Q: The target is a cyanophage baseplate Pam3 plug gp18 domain-containing protein from Pasteurellaceae.

Target sequence: MFTIQLANKNDFITEVNFDDEVFFLHFSWNDTLSFWTLAIENAYNDELASNIVLLPNRPLIEPIRREALPLGELIIVREDNQQIIGRDDFVSGQATLIYIEVDDELPFFA

Starting minibinder: NLFPATAAAAREALGRRVAEKLGMSEEEFEKTPFFQKQKEKIKKNGIPLSENQIYVVIYTVAERFLQ

Folding the sequences together gives this model.
Amino acid sequence: MFTIQLANKNDFITEVNFDDEVFFLHFSWNDTLSFWTLAIENAYNDELASNIVLLPNRPLIEPIRREALPLGELIIVREDNQQIIGRDDFVSGQATLIYIEVDDELPFFA
Amino acid sequence: NLFPATAAAAREALGRRVAEKLGMSEEEFEKTPFFQKQKEKIKKNGIPLSENQIYVVIYTVAERFLQ
């Protein structure tokens, strides 16, 4: 598993390698309603998912799971008493975006 | 109806589901090589998480495996 760093911008795309496959993550801050959204594209810029609202402490991919999406999982963690993610919470480190890789899901023999 | 979840609430809900599927208590799960390996990955990657957040991440991994 590893963390994904967000830029200090209202709208940006970042390239990620999820389980040896390239994806583009498009992050957008909705100023009017005060939340982050995510869209996921494959290496060919085909849109795989859009308008994923970023909320903490729950799987982001599993509710929308389809074959073309990353095989692992995205989850956001933040401090215990916070239930939303503000504009600056990723940059400040108060919220952390984590990708759970396929190999993380495999059992480990002692 | 989506409920915002604190890390504590998410840990409790995930923990119940994982414990049921594994047939073990949370205390027993903490002692498994699986749990210890995931905790080591979190530390190795320099991810500064609270105890509740560590459990949320590890239970999320476990639930993915148990599907």
């Amino acid at each position: 598993m590893f963390t994904i760093q967000l830029a200090n911008k209202n709208d940006f795309i970042t390239e990620v390698n999820f389980d040896d496959e390239v994806f583009f993550l498009h992050f957008s801050w909705n100023d009017t309603l005060s939340f982050w959204t995510l869209a996921i594209e494959n290496a060919y810029n085909d849109e795989l998912a859009s308008n994923i609202v970023l909320l903490p402490n729950r799987p982001l991919i599993e509710p929308i799971r389809r074959e073309a999406l990353p095989l692992g999982e995205l989850i956001i963690v933040r401090e215990d008493n916070q239930q939303i993610i503000g504009r600056d919470d990723f940059v400040s480190g108060q919220a952390t975006l984590i990708y759970i890789e396929v190999d993380d899901e495999l059992p480990f023999f002692a | 109806n989506l409920f915002p979840a604190t890390a504590a609430a998410a840990r409790e809900a995930l923990g119940r589901r994982v414990a049921e599927k594994l047939g073990m208590s949370e205390e027993e799960f903490e002692k498994t090589p699986f749990f210890q390996k995931q905790k080591e990955k979190i530390k190795k990657n320099g991810i500064p998480l609270s105890e509740n957040q560590i459990y949320v991440v590890i239970y999320t991994v476990a639930e993915r495996f148990l599907q």

All structures and outcomes here are computed, and none is confirmed by experiment.

If Phe34Met goes into the binder, is the complex predicted to be more or less stable?

A: Less stable. Phe34, in the binder's third helix, only brushes the target's Asp104, Leu106 and Pro107, yet with methionine the binder cannot be placed reliably. Such light contacts hardly explain the loss, though the rigid ring may help organize this part of the binder. The starting sequence remains the template, the best design so far and the basis for the next.

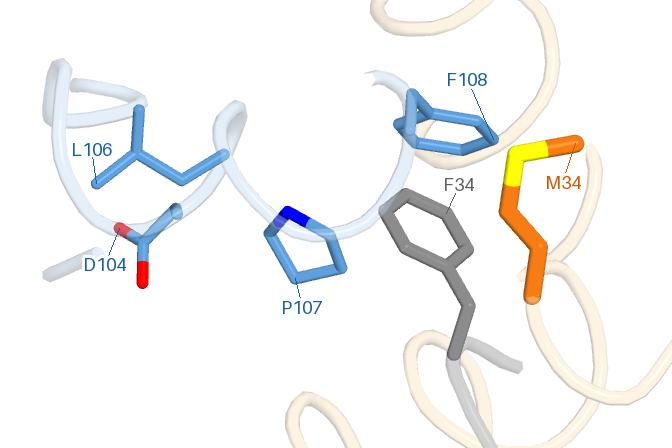
Phe34Met beside the target's Asp104, Leu106 and Pro107, with the old side chain gray, the new one orange and target residues blue. Dashes in these pictures mark polar contacts in a single prediction; the text follows the consensus of the predictions, so the two can differ.

Q: Is the design with Phe65Leu expected to bind worse than the template?

A: No, about the same. Phe65, in the binder's fourth helix, rests against the target's Glu105 and Pro107, whereas leucine just grazes Asp103. Elsewhere, binder Gln38 switches its hydrogen bond to target Asp103, and binder Lys41 loses a salt bridge. The ring seems dispensable, but the template is unchanged.

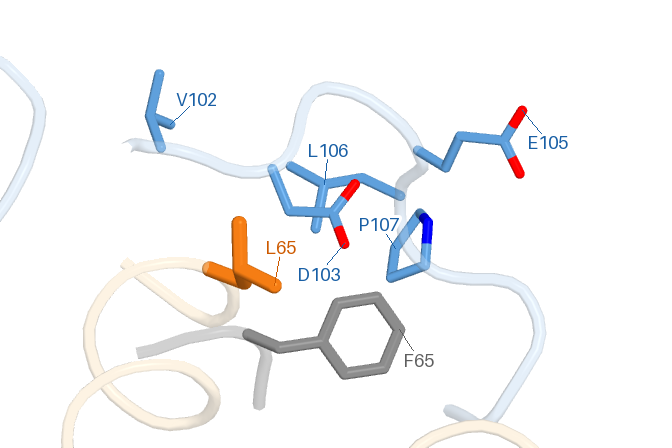
Phe65Leu with the target's Asp103, Glu105 and Pro107.

Q: Is predicted binding tighter or looser after Thr6Ser?

A: Tighter. In the loop before the binder's first helix, threonine touches the target's Asp80, Asn81 and Gln83, while serine keeps only Asn81. However, neighboring binder Ala7 gains backbone-to-backbone hydrogen bonds with target Arg78 and Glu79. Removing a methyl group may let the two main chains approach and pair. Ser6 enters the template.

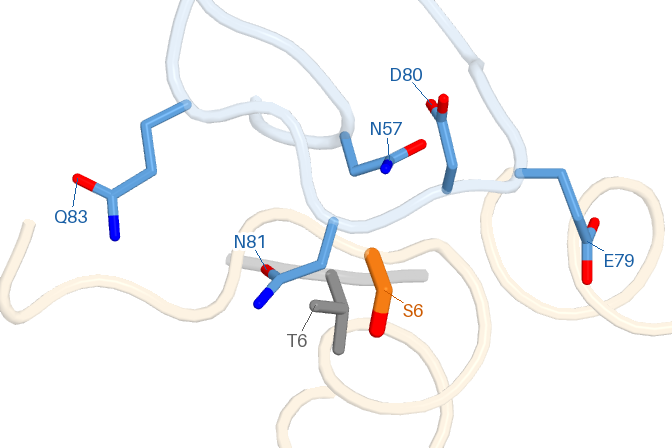
Thr6Ser near the target's Asp80, Asn81 and Gln83.

Q: Does Gln53Glu leave modelled binding intact?

A: Yes, and it improves it. From the binder's fourth helix, both side chains lie against the target's Val77 and Arg78, but glutamate adds hydrogen bonds to the backbone of Arg78 and Glu79. A carboxylate is a good acceptor for backbone NH groups, which may help seat it. Farther away, binder Leu22, Phe29 and Thr32 pick up target Phe109, although bonds to target Asp104 are lost. Glu53 is carried forward.

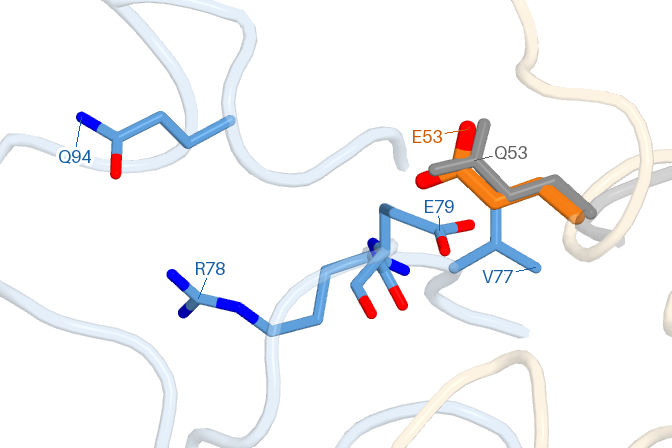
Gln53Glu alongside the target's Val77, Arg78 and Glu79.

Q: Which label do the predictions give Ala7Lys together with Phe29Leu: beneficial, detrimental or neutral?

A: Detrimental, by a large margin. Ala7, at the start of the binder's first helix, pairs its backbone with target Arg78 and sits against Glu79, while lysine only skims target Asp80. In the second helix, binder Phe29 touches target Phe109, and leucine finds no lasting partner. Added bulk at one site or a missing ring at the other could be responsible, but the effects cannot be separated. Neither substitution is kept.

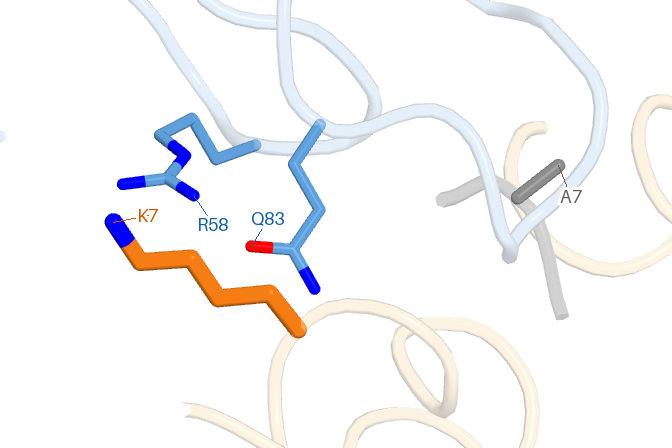
Ala7Lys with the target's Arg58 and Gln83, the old binder superimposed on the new pose.

Q: Should Leu49Trp go into an affinity-maturation round?

A: No, it is predicted to undermine binding severely. Leu49, in the loop before the binder's fourth helix, nestles against Thr96 and Ile98 on a target strand. With tryptophan, no trustworthy arrangement of the complex emerges. Both side chains are hydrophobic, so the likely problem is fitting a broad double ring into a space that suits leucine. Leu49 stays.

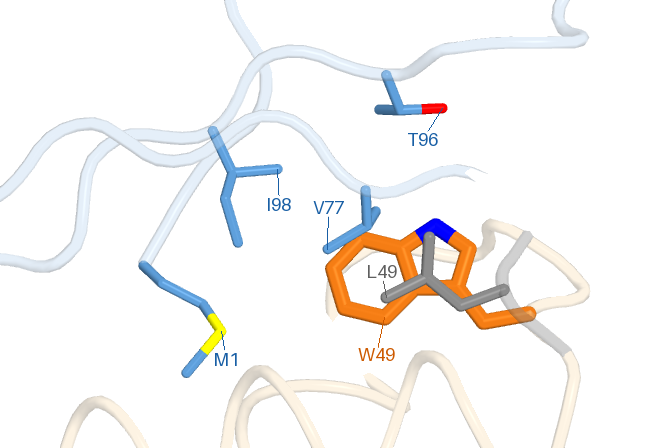
Leu49Trp among the target's Met1, Val77, Thr96 and Ile98.

Q: With Phe65Ala, is the computed complex more or less stable?

A: More stable. In this template, binder Phe65 touches only the target's Pro107, whereas alanine meets Glu105, Phe108 and Phe109. Binder Phe34 shifts from target Phe109 to Phe108, and binder Gln38 and Lys41 recover their bonds to target Asp104, while other salt bridges go. A very small side chain may give the target's C-terminal helix room to settle, which the earlier leucine perhaps does not. Ala65 joins the template.

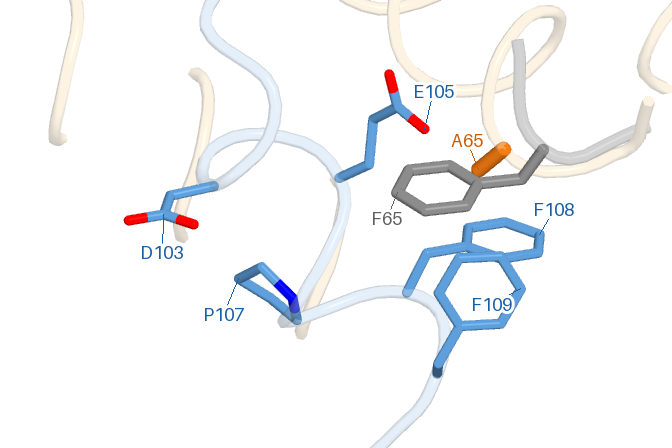
Phe65Ala with the target's Glu105, Pro107, Phe108 and Phe109.

Q: Does Gln67Lys make predicted binding worse than the template's?

A: No, it is about the same. At the binder's C-terminus, glutamine makes glancing contact with target Glu62, and lysine turns this into a salt bridge. A charge pair at a mobile chain end may barely repay the cost of shedding water and holding still. The template keeps Gln67.

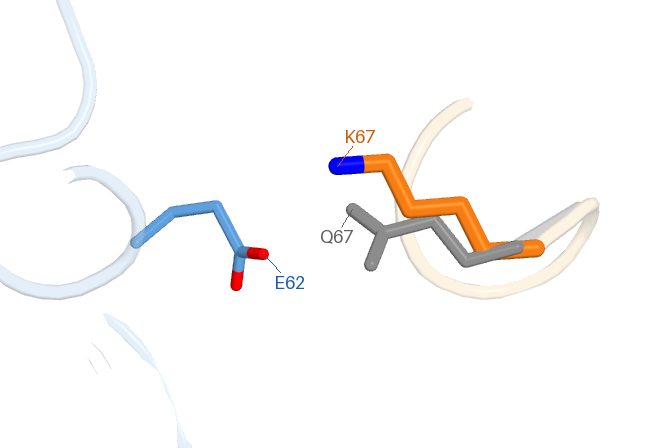
Gln67Lys next to the target's Glu62.

Q: Do the predictions show tighter or looser binding after Phe3Ser?

A: Neither, really. Phe3, in the binder's opening loop, leans on target Arg58, while serine has only faint contact with target Arg58 and Gln83. Aromatic rings can interact favorably with arginine, but this pairing appears to add little. The substitution is not adopted.

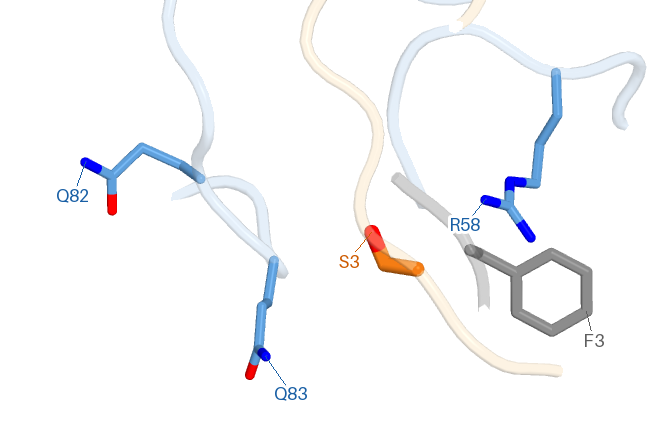
Phe3Ser near the target's Arg58, Gln82 and Gln83.

Q: Is binding expected to stay intact with Glu53Asp?

A: No, it is impaired. Binder Glu53 runs along the target's Val77, Arg78 and Glu79 and hydrogen-bonds to the backbone there, but aspartate reaches only Val77. Binder Ala7 also loses its backbone pairing with target Arg78. Aspartate has the same charge and is one methylene shorter, which points to reach as the missing property. Glu53 remains.

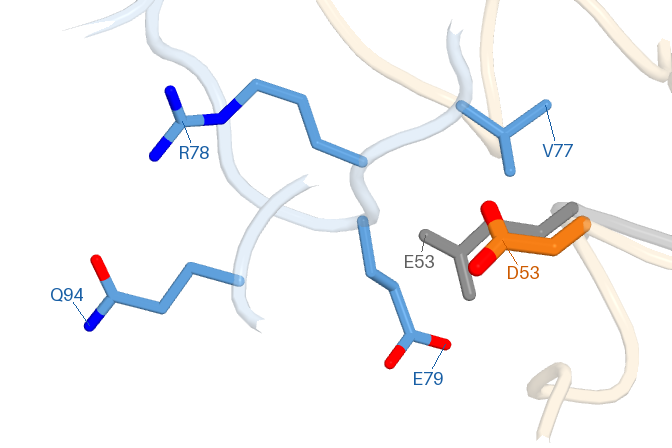
Glu53Asp with the target's Val77, Arg78 and Glu79.

Q: Is Ala5Gln combined with Gln38Arg predicted to be beneficial, detrimental or neutral?

A: Neutral. In the binder's opening loop, residue 5 keeps its backbone hydrogen bond to target Asn57 and its contact with Gln83, but lets go of Asn81 and Gln82. In the third helix, binder Arg38 retains the bond to the target's Asp104 backbone, adds one to that of Leu106, and touches Met1. The effects may cancel or may both be small. Neither substitution goes forward.

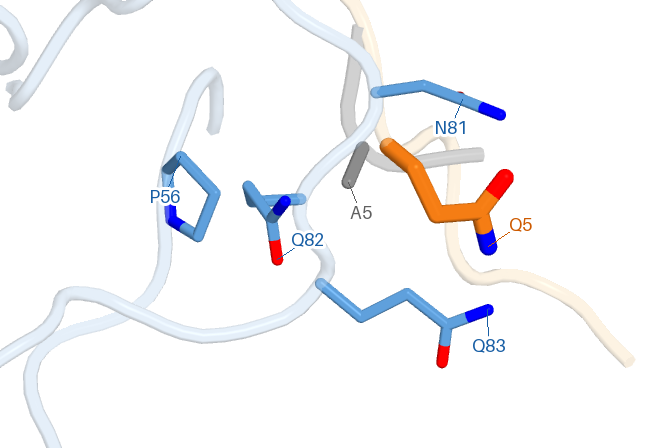
Ala5Gln beside the target's Asn81, Gln82 and Gln83.

Q: Does Glu53Met belong in an affinity-maturation round?

A: It is optional, since predicted binding seems unaffected. Methionine lacks glutamate's hydrogen bonds yet still lies along the target's Val77, Arg78 and Glu79. This suggests that neither the charge nor those bonds are essential when a long, flexible side chain covers the same stretch, perhaps because methionine is easier to bury. The template retains glutamate.

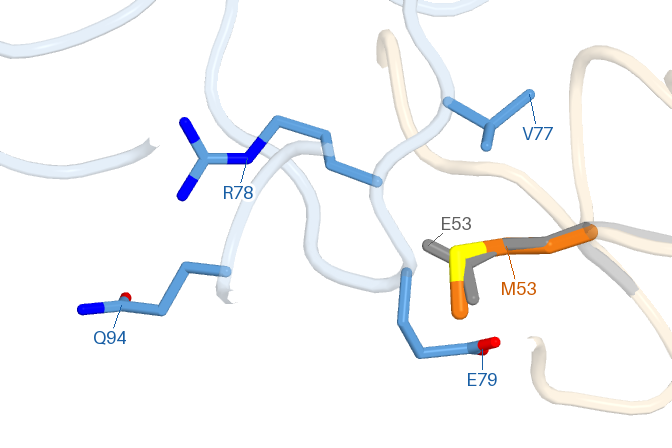
Glu53Met alongside the target's Val77, Arg78 and Glu79.

Q: If Phe3Asp goes in, is the modelled complex more or less stable?

A: About equally stable. The binder's ring rests on target Arg58, and aspartate scarcely reaches that residue. No salt bridge appears despite the opposite charges, possibly because this part of the loop is too mobile. The template is unchanged.

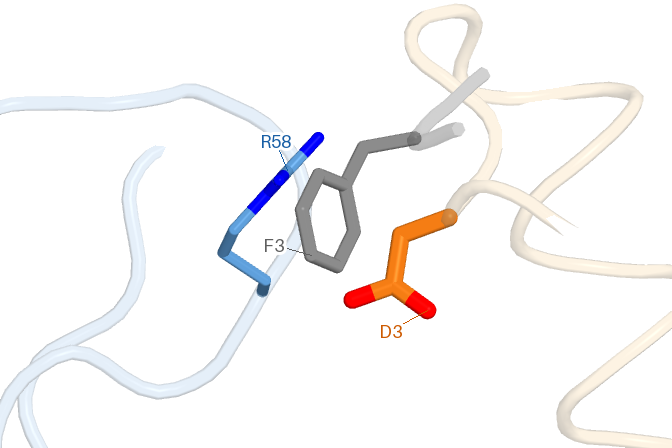
Phe3Asp next to the target's Arg58.

Q: Is the design with Gln67Asn predicted to be a worse binder?

A: No, it binds about the same. The shorter amide gives up the binder terminus's marginal contact with target Glu62 and finds no other. Together with the lysine result, this suggests that the position contributes little. Gln67 stays.

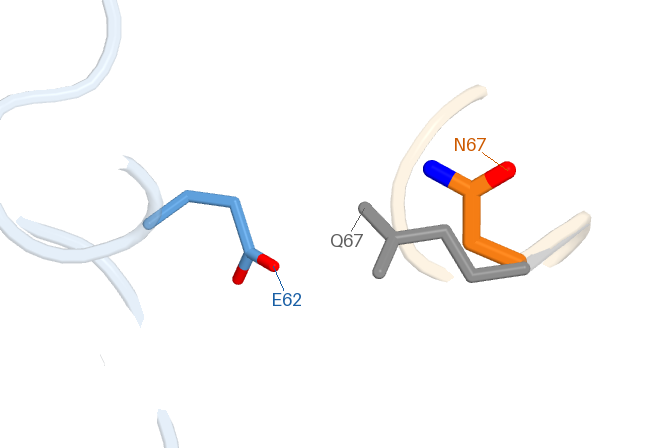
Gln67Asn with the target's Glu62.

Q: Is computed binding tighter or looser after Ile42Gly?

A: Far looser. Ile42, in the binder's third helix, presses against target Met1, and the glycine design has no dependable bound position. Glycine removes the hydrophobic side chain and also tends to destabilize helices, so both the contact and the fold may suffer. Ile42 is retained.

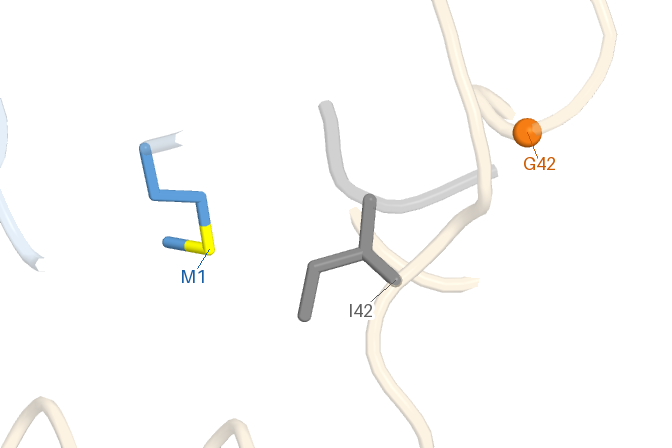
Ile42Gly at the target's Met1, with the variant superimposed on the earlier design's pose.

Q: Does Glu53Ile leave predicted binding intact?

A: No, it impairs it greatly. Isoleucine keeps the contact with target Val77 but loses Arg78 and Glu79, hydrogen bonds included. As with aspartate, binder Ala7 no longer pairs with the target's Arg78 backbone. Since methionine is tolerated, hydrophobicity is an unlikely cause, and a shorter side chain that branches close to the backbone probably fits badly. The template keeps Glu53.

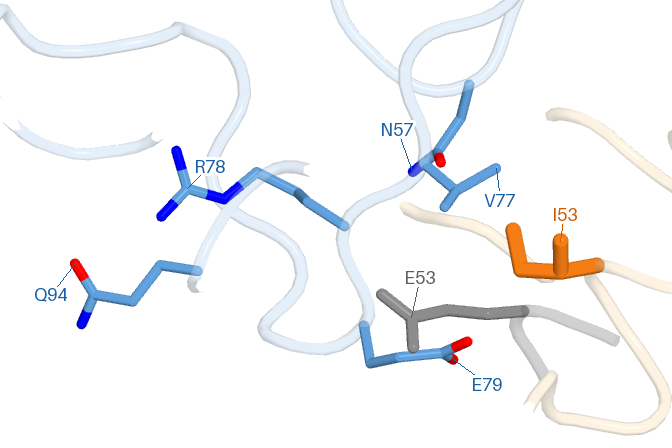
Glu53Ile among the target's Asn57, Val77, Arg78 and Glu79.

Q: How do the predictions class Phe3Leu: beneficial, detrimental or neutral?

A: Neutral. Leucine trades the ring's contact with target Arg58 for a light brush with Arg58 and Gln83, and binder Ala5 loses its hydrogen bond to target Asn57. With polar, acidic and aliphatic replacements all faring alike, binder position 3 looks permissive. Phe3 stays in place.

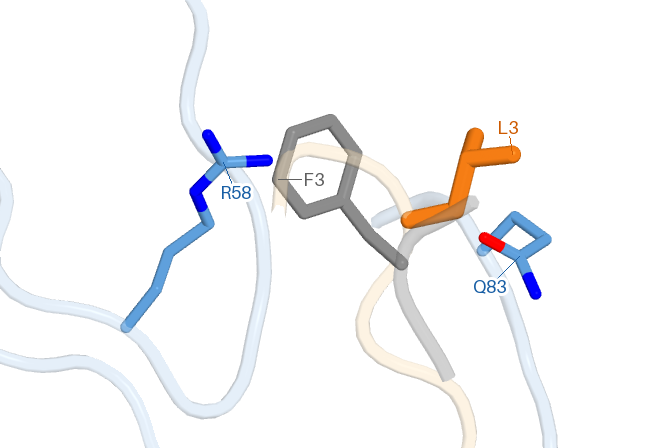
Phe3Leu near the target's Arg58 and Gln83.

Q: Should Leu2Pro and Gln38Ile go into affinity maturation together?

A: Yes, the pair is predicted to boost binding. Near the binder's N-terminus, neither leucine nor proline holds a contact with the target. In the third helix, isoleucine gives up glutamine's hydrogen bond to the target's Asp104 backbone and only grazes Met1, Asp104 and Pro107. Elsewhere, binder Ile47 gains contact with target Met1 and binder Arg64 bonds to the backbone of target Gly72, while binder Ala65 leaves target Glu105. The binder may sit better overall, but the local contacts do not explain the gain, and neither substitution can take the credit alone. Both enter the template.

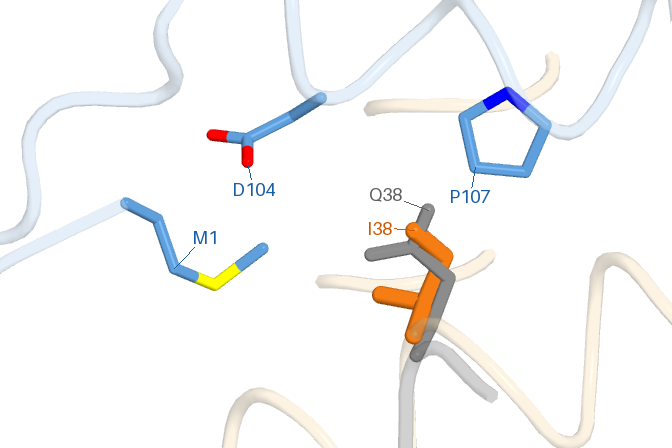
Gln38Ile with the target's Met1, Asp104 and Pro107.

Q: Which design is best overall?

A: The one carrying Leu2Pro, Thr6Ser, Gln38Ile, Gln53Glu and Phe65Ala. It is predicted to bind far better than the starting design, and its interface is modelled with confidence.

Final sequence: NPFPASAAAAREALGRRVAEKLGMSEEEFEKTPFFQKIKEKIKKNGIPLSENEIYVVIYTVAERALQ

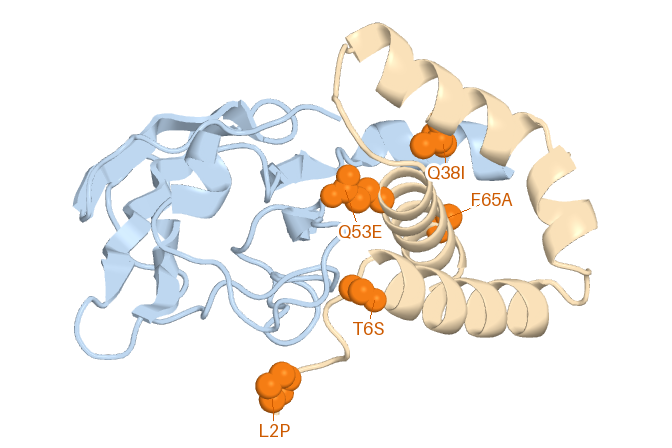
The whole final complex, with the target pale blue, the binder pale orange and the side chains that differ from the start as orange spheres.

Q: What does this target want from a binder?

A: Along the target's Val77 to Glu79, the predictions favor a long side chain at binder position 53 that covers the whole stretch, either glutamate or methionine. They also favor serine over threonine at position 6, apparently so that binder Ala7 can pair with the target's backbone.

The favored design holds hydrophobic contacts from binder Ile42 to target Met1 and from binder Leu49 to target Thr96 and Ile98. At the target's C-terminal helix, around Pro107 to Phe109, the predictions prefer a ring at binder position 34 and a small alanine at 65. Binder Lys41 and Arg64 form salt bridges to target Asp104 and Glu105, though no substitution tests them directly.

The predictions argue against aspartate or isoleucine at binder position 53, tryptophan at 49, glycine at 42, methionine at 34, and Ala7Lys combined with Phe29Leu. They are indifferent to the substitutions tried at positions 3 and 67, even one that adds a salt bridge, so side-chain size and shape within the interface appear to matter more than extra contacts at its edges.